# Reading the interface between a minibinder and FlgN

We start with a 94-residue minibinder whose three helices sit against the flagellar protein FlgN from Alphaproteobacteria. Every structure and binding outcome here is computed, not measured.

The target sequence: MDARDMIRHFVESMTQLMAVMQREIDLVKQKSFHEIEKLQRHKSQLSKAYETHQARLHQDISVLGALDADERSELRELYARFRETLSENMLALKATQDATDRVIKMIIGGVKKARGITASAPSPIGRSPSGYAAYAQTGGGGGVVGLDRTF

The starting binder: PSPKQRAVAAKLKLIVEGILKEVEEEVAKYKATDSKKELKEIREAVSAYFKEAAQINSEVAKKYAGDEYIQKAVLKEKMRVTRAANVAMSVFFD

Structure prediction before any mutation:
């Protein structure tokens, strides 16, 4: 996959998920809780798409070097808006419904509860799902020095 | 949890923490470096570290499939990796 295509898919997944999260925020303000329930399947699908594209990007994060300065600035602003929307969505739903919290937890990789360090809870970075991919064995230094990696 | 389960989880945590410490050092160099060549090399090193962490989490999850305690430990480490990756990504936006 071309570096720009990988980034485009990531942007599209963020934009789509942001739109649903914003709609949920608005529905909470209107107390339209049955309308929120109607969004859950779609939100779950978009969350899985976001997680997939984020994971791909994280495991090949060097592709961000393909962007020029204007493109990086645009991505930075979009990502900042996404994280603000996610944080606002999480706060709005915290007082309303467990089902919606479940979707947010899927975004951060299914971790059931951030214990204690709620700096993660207000920090959008701590909520992002983790990604996996085959990783290039290019020898980025010693990695974890001296540790036996057998399990 | 059994002593073996605790040992596996503790070892996974140590390995991932070591990898993420290397990432933090590379990210710090990125902020201090002007060379396009060095910036590219740093981004590639960071990518390789995240691939390594993802592979180790995946291997542990596969080997201990069905072990709820270890699966929770893997999820914790995945979350830590994701947080670090988002920080690195934000730095690379600049």
């Amino acid at each position: 996959m071309d570096a720009r295509d990988m980034i485009r898919h990531f942007v599209e997944s963020m934009t789509q998920l942001m739109a649903v999260m914003q709609r949920e925020i608005d529905l909470v303000k209107q107390k339209s809780f049955h309308e929120i329930e109607k969004l859950q399947r779609h939100k779950s699908q978009l969350s899985k798409a976001y997680e997939t594209h984020q994971a791909r990007l994280h495991q090949d994060i060097s592709v961000l070097g393909a962007l020029d300065a204007d493109e990086r600035s645009e991505l930075r602003e979009l990502y900042a808006r996404f994280r603000e929307t996610l944080s606002e969505n999480m706060l709005a739903l915290k007082a309303t419904q467990d089902a919606t919290d479940r979707v947010i937890k899927m975004i951060i990789g299914g971790v059931k509860k951030a214990r204690g360090i709620t700096a993660s809870a207000p920090s959008p970075i701590g909520r992002s799902p983790s990604g996996y991919a085959a990783y290039a064995q290019t020898g980025g230094g010693g990695g974890v020095v001296g540790l036996d990696r057998t399990f | 949890p059994s002593p073996k389960q605790r040992a596996v989880a503790a070892k996974l945590k140590l390995i991932v923490e070591g990898i993420l410490k290397e990432v933090e050092e590379e990210v710090a160099k990125y902020k201090a470096t002007d060379s396009k060549k060095e910036l590219k090399e740093i981004r590639e090193a960071v990518s390789a570290y995240f691939k390594e962490a993802a592979q180790i989490n995946s291997e542990v999850a596969k080997k201990y499939a069905g072990d709820e305690y270890i699966q929770k430990a893997v999820l914790k480490e995945k979350m830590r990796v994701t947080r670090a990756a988002n920080v690195a990504m934000s730095v690379f936006f600049d």

The binder holds two regions. Its helices 2 and 3 meet a largely helical surface, where binder M89, F92 and F93 settle among target F10, I61, L64, L75 and Y79. Meanwhile, helices 1 and 2 cradle the target's tail and its last residue, F151. There, binder K11 forms a salt bridge with target D148, and binder E52 forms one with target R149.

We compare each candidate with the best design so far, which we call the working design.

## E52->L

If we introduce E52->L, what we expect is looser binding. Leucine cannot replace the glutamate's salt bridge to target R149, which may explain the loss, though this candidate has no reliable pose to inspect. We keep E52.

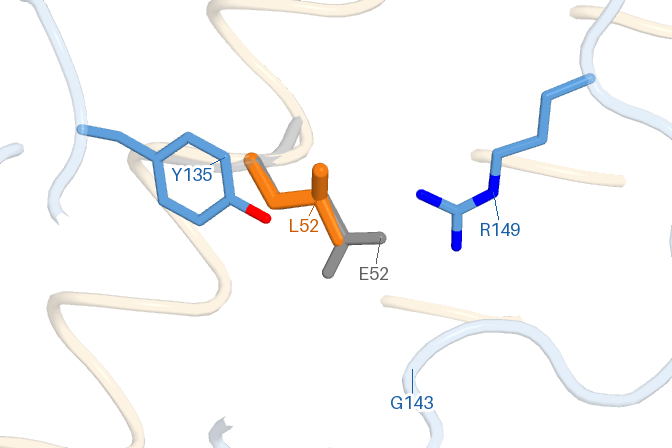
E52->L laid onto the earlier pose, with the old side chain in gray, the new one in orange, and target Y135, G143 and R149 in blue. Each close-up shows one of several predicted models, with close polar atoms joined by dashes; some don't hold up in repeat predictions, and the text doesn't count them.

## S47->I

Predicted affinity for the S47->I variant goes down. The serine, on helix 2, rests against target D60 and hydrogen-bonds to the backbone of I61 and S62. A branched, nonpolar side chain may be too bulky so close to the target's main chain, but the new pose is uncertain. Serine stays.

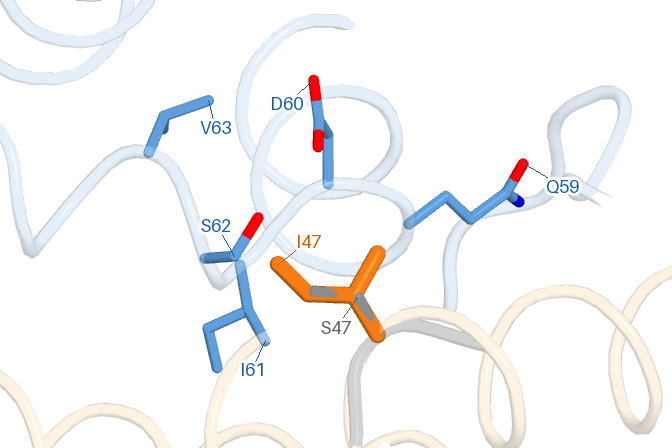
S47->I laid onto the earlier pose, beside target D60, I61 and S62.

## R83->K

The status of R83->K is a large gain in predicted affinity over the working design. The arginine, on helix 3, has no lasting contact with the target, and the lysine only grazes target A134 and Q137. Both are positively charged, and such light contacts don't explain so large an effect. We carry K83 forward.

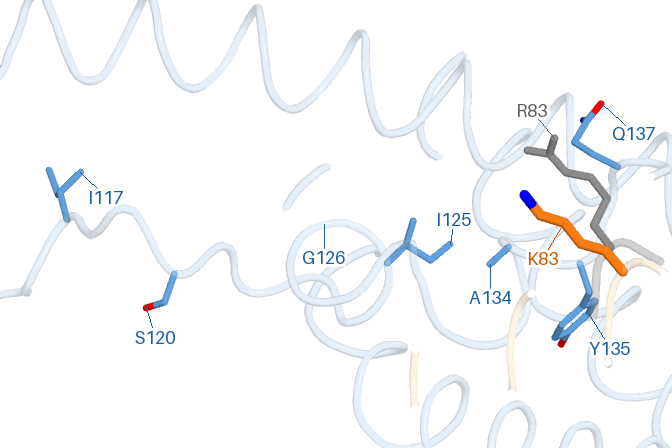
R83->K with nearby target residues, including A134, Y135 and Q137.

## F93->L

Adding F93->L to the binder is predicted to make binding tighter. At the end of helix 3, phenylalanine lies against target L64, L75, R76 and Y79. Leucine trades Y79 for R72, and its backbone hydrogen-bonds to R76. A smaller aliphatic group may seat the helix end better, even though binder K11, E17 and G18 lose some contact with the tail. L93 joins the working design.

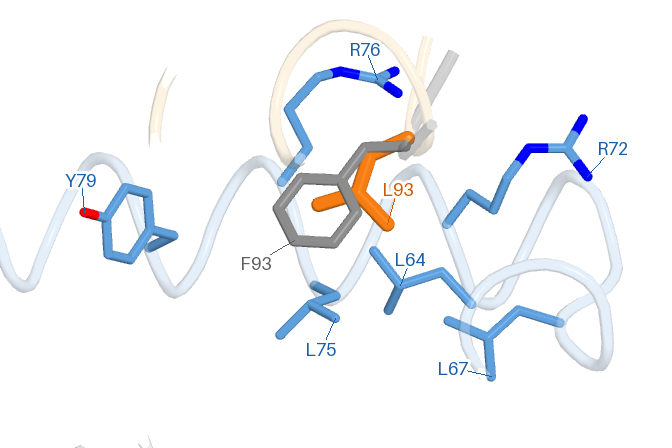
F93->L among target L64, R72, L75, R76 and Y79.

## K51->W + E52->N + M89->L

Swap in K51->W + E52->N + M89->L and we end up with a far weaker predicted binder. Beforehand, binder K51 touches target Q59, binder E52 lies against target G143, and binder M89 nestles among target F10, L64 and Y79. Afterward, the binder cannot be placed with confidence. Leucine may fit that hollow less well than flexible methionine, but any of these mutations could be responsible. We take none of them.

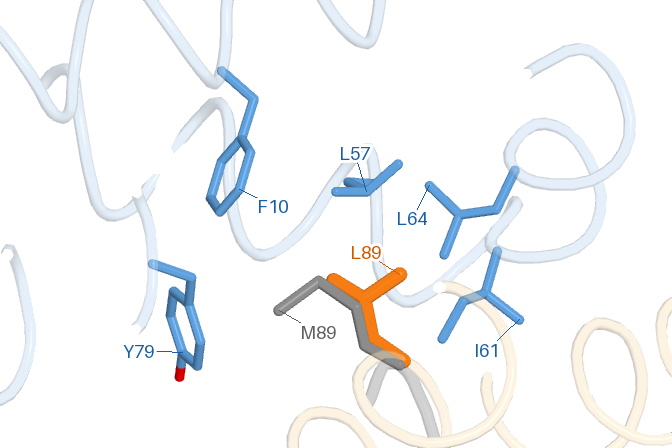
M89->L laid onto the earlier pose, with target F10, L57, I61, L64 and Y79.

## E17->S

The predicted interface for E17->S is likely as good as the working design's. The glutamate, on helix 1, has no regular partner. Serine meets target G141, and binder K21 now reaches target G142. These contacts with the glycine-rich loop bring no clear benefit, so the working design is unchanged.

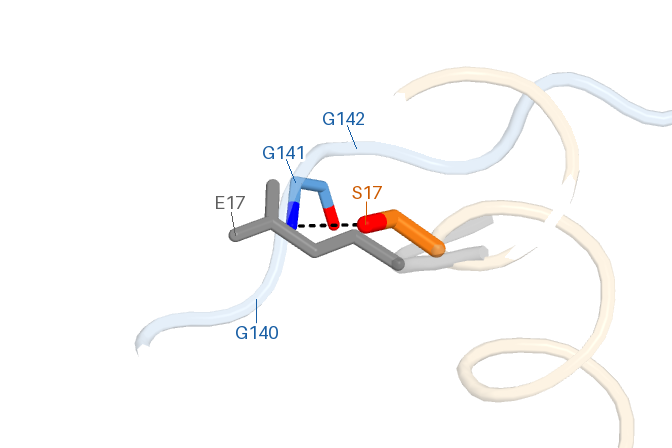
E17->S beside target G140, G141 and G142.

## L93->I

If we introduce L93->I, what we expect is steady binding. Isoleucine keeps the contacts with target L64, L75 and R76, including the backbone hydrogen bond, but lets go of R72. Elsewhere, binder K21 picks up target G142. The site seems to accept either aliphatic shape, and we stay with leucine.

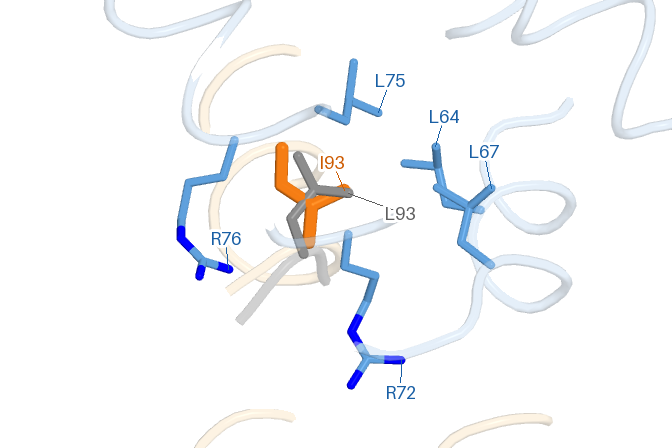
L93->I among target L64, R72, L75 and R76.

## R43->G + F50->I + I56->M

Predicted affinity for the R43->G + F50->I + I56->M variant goes down. Along helix 2, R43 leans on target S62 and G65, and binder F50 on target I61, whereas their smaller replacements only skim the surface. Methionine at 56 keeps target F151 and adds R149. Other tail contacts appear too, but binder S47, A54 and M89 lose contacts with target D60, Q59 and L64, respectively. Plausibly, the gains at the tail cannot pay for a looser hold on the helical surface. We set this candidate aside.

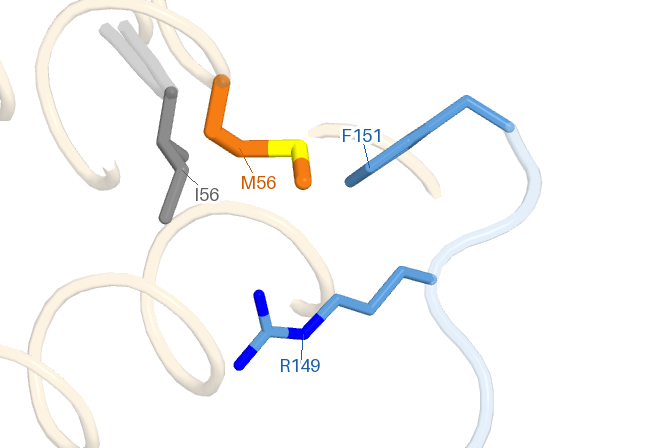
I56->M next to target R149 and F151.

## K11->M

The status of K11->M is diminished predicted affinity versus the working design. The lysine pairs with target D148, hydrogen-bonds to the T150 backbone and touches F151. Uncharged methionine holds none of these. The pose shifts, and binder L12 and I15 lose tail contacts as well, so methionine may unsettle the wider site. We keep K11.

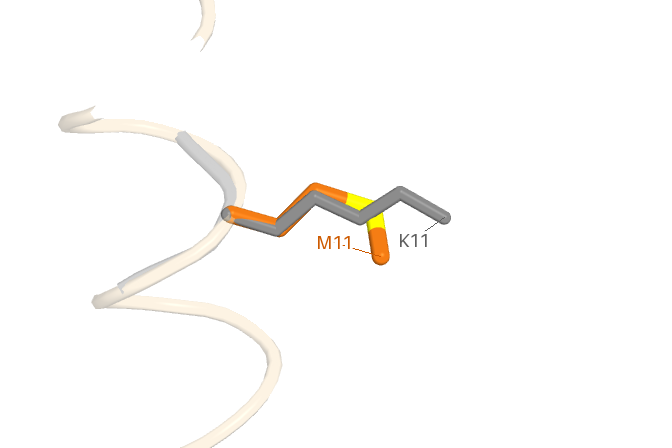
K11->M, with the old binder laid onto the new pose and no target residue close enough to draw.

## E17->S + S47->A + S90->L

Adding E17->S + S47->A + S90->L is expected to make binding tighter. Position 17, previously unengaged, now makes backbone hydrogen bonds with target G142 and G143, and binder G18 and L20 also bond to that loop's backbone. Having no side chains, the target's glycines allow such a close approach.

Alanine at 47 gives up the serine's hydrogen bonds but still touches target D60. Leucine at 90 lays a nonpolar surface against target Y79, where serine had no stable contact. Binder N86 loses its bond to target Q54. Since E17->S alone is neutral, the gain probably needs at least one of the other mutations, though we cannot say which. All three go forward.

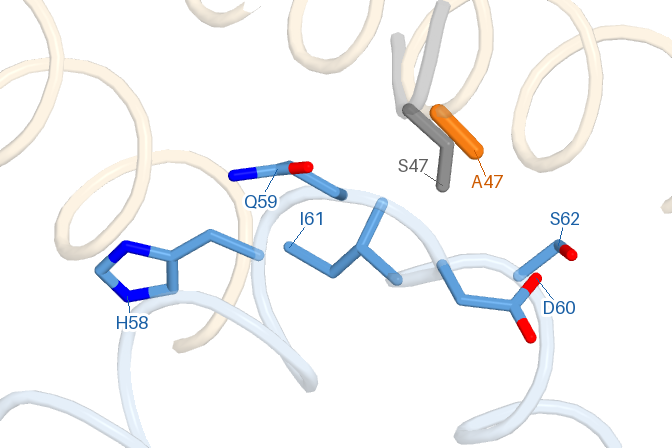
S47->A beside target Q59, D60, I61 and S62.

## K21->L

Swap in K21->L and the candidate is predicted to bind much like the working design. Leucine lies against target G142 and G143 as lysine does, but the backbone bond to G142 goes, along with those from binder G18, L20 and A84 to the same loop. These particular bonds seem dispensable. With nothing gained, K21 stays.

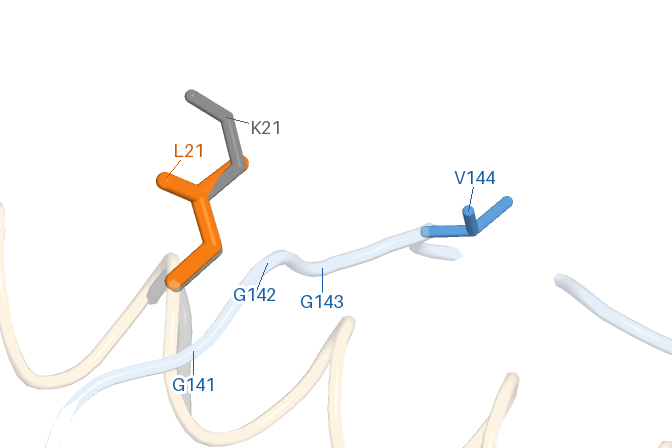
K21->L along target G141, G142, G143 and V144.

## G18->N

The predicted interface for G18->N is likely on a par with the working design's. Glycine makes a backbone hydrogen bond to target V144. Asparagine keeps it, adds bonds to target G142 and G143, and reaches L147, while binder E52 settles against target R149. Perhaps bonding to a flexible loop only repays the cost of ordering it and displacing water. We keep G18.

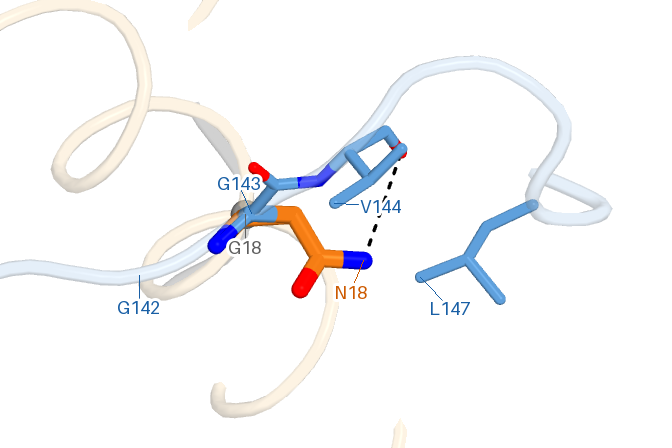
G18->N with target G142, G143, V144 and L147.

## K11->V + A84->Q + V87->L

If we introduce K11->V + A84->Q + V87->L, what we expect is much looser binding. In the working design, K11 holds the end of the tail, binder A84 bonds to the backbone of target G139, and binder V87 rests on target T138 and G139. None of the replacements keeps a stable contact. The pose moves, and binder L12, L14 and I15 lose tail contacts, although binder N86 regains target Q54. Larger side chains on helix 3 may displace the loop, but we cannot separate that from the change at 11. We drop this candidate.

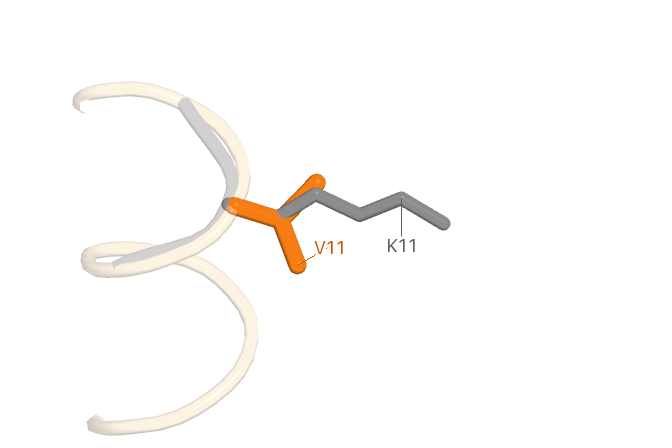
K11->V, with the old binder laid onto the new pose and no target residue within drawing range.

## L14->F + E22->I + F50->T

Predicted affinity for the L14->F + E22->I + F50->T variant falls sharply. Position 14 still meets target L147, while position 22 loses its faint contact with the glycine-rich loop. Threonine at 50 gives up target I61 and merely brushes H58. The binder shifts, with its K72 finding target E37 and its L75 finding target K43 and S44, as its S17 and G18 lose their loop bonds. Both candidates that replace F50 fare worse, which suggests that the ring matters, though neither isolates it. The working design stands.

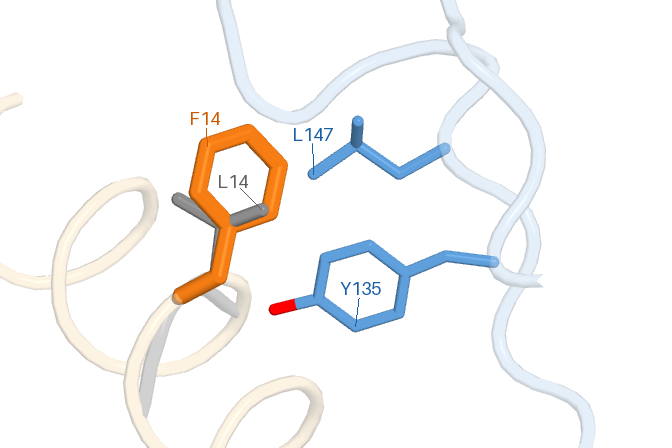
L14->F near target Y135 and L147, with the old binder laid onto the new pose.

## K11->H

The status of K11->H is predicted affinity retained from the working design. Yet histidine loses the lysine's contacts with target D148, T150 and F151. The pose shifts, binder L12, L14 and I15 shed tail contacts, and binder N86 regains target Q54. Similar losses accompany a worse prediction with methionine, in an earlier working design, and the contacts don't explain the difference. So we cannot call the salt bridge essential, though we keep K11.

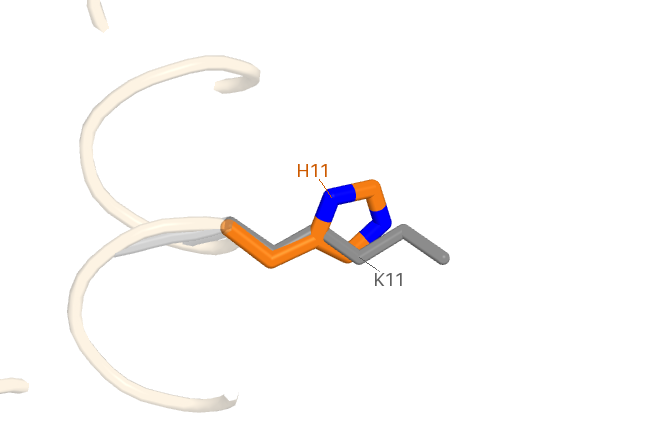
K11->H, with the old binder laid onto the new pose and no target residue near enough to show.

## L12->I

Adding L12->I should leave predicted binding about the same. Both side chains offer a hydrophobic surface to the ring of target F151. Binder S17, G18 and L20 lose backbone bonds to the glycine-rich loop, again at no evident cost. We keep L12.

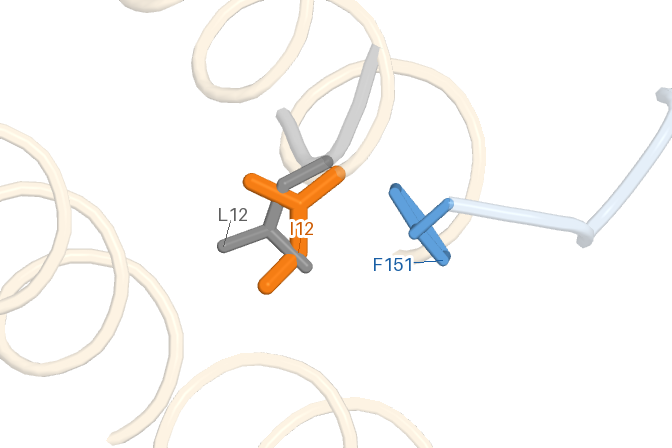
L12->I against target F151.

## E17->S + S47->A + R83->K + S90->L + F93->L

The best design overall carries these five mutations. Its modelled interface is confident, and its predicted binding is far better than that of the start.

Its sequence: PSPKQRAVAAKLKLIVSGILKEVEEEVAKYKATDSKKELKEIREAVAAYFKEAAQINSEVAKKYAGDEYIQKAVLKEKMRVTKAANVAMLVFLD

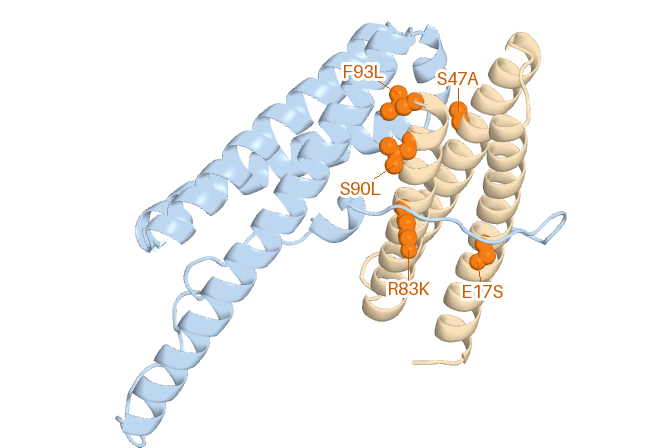
The whole final complex, with the target in pale blue, the binder in pale orange and the side chains that differ from the start as orange spheres.

So what does FlgN want from a binder? On its helical surface, the predictions favor hydrophobic side chains: binder F50 and F92 against target I61, binder M89 among target F10, L64 and Y79, and leucine or isoleucine over phenylalanine at binder position 93. Binder N86 adds hydrogen bonds to target H58 and Y79. A small residue suits binder position 47, and leucine at 90 is favored as part of a combination.

Along the tail, the predictions strongly favor lysine over arginine at binder position 83, which ends up beside target Q137, T138 and G139. They favor a nonpolar cradle for target F151, built from binder L12, I15, I56, V60 and Y64, with glutamate at 52 facing target R149. At binder position 11, lysine complements target D148, although histidine does about as well.

The predictions argue against isoleucine at binder position 47, leucine at 52 and methionine at 11. Less certainly, they discourage shrinking R43 or F50, or enlarging A84 and V87. And they give little reward for extra hydrogen bonds to the glycine-rich loop alone, since these come and go with little change in predicted binding.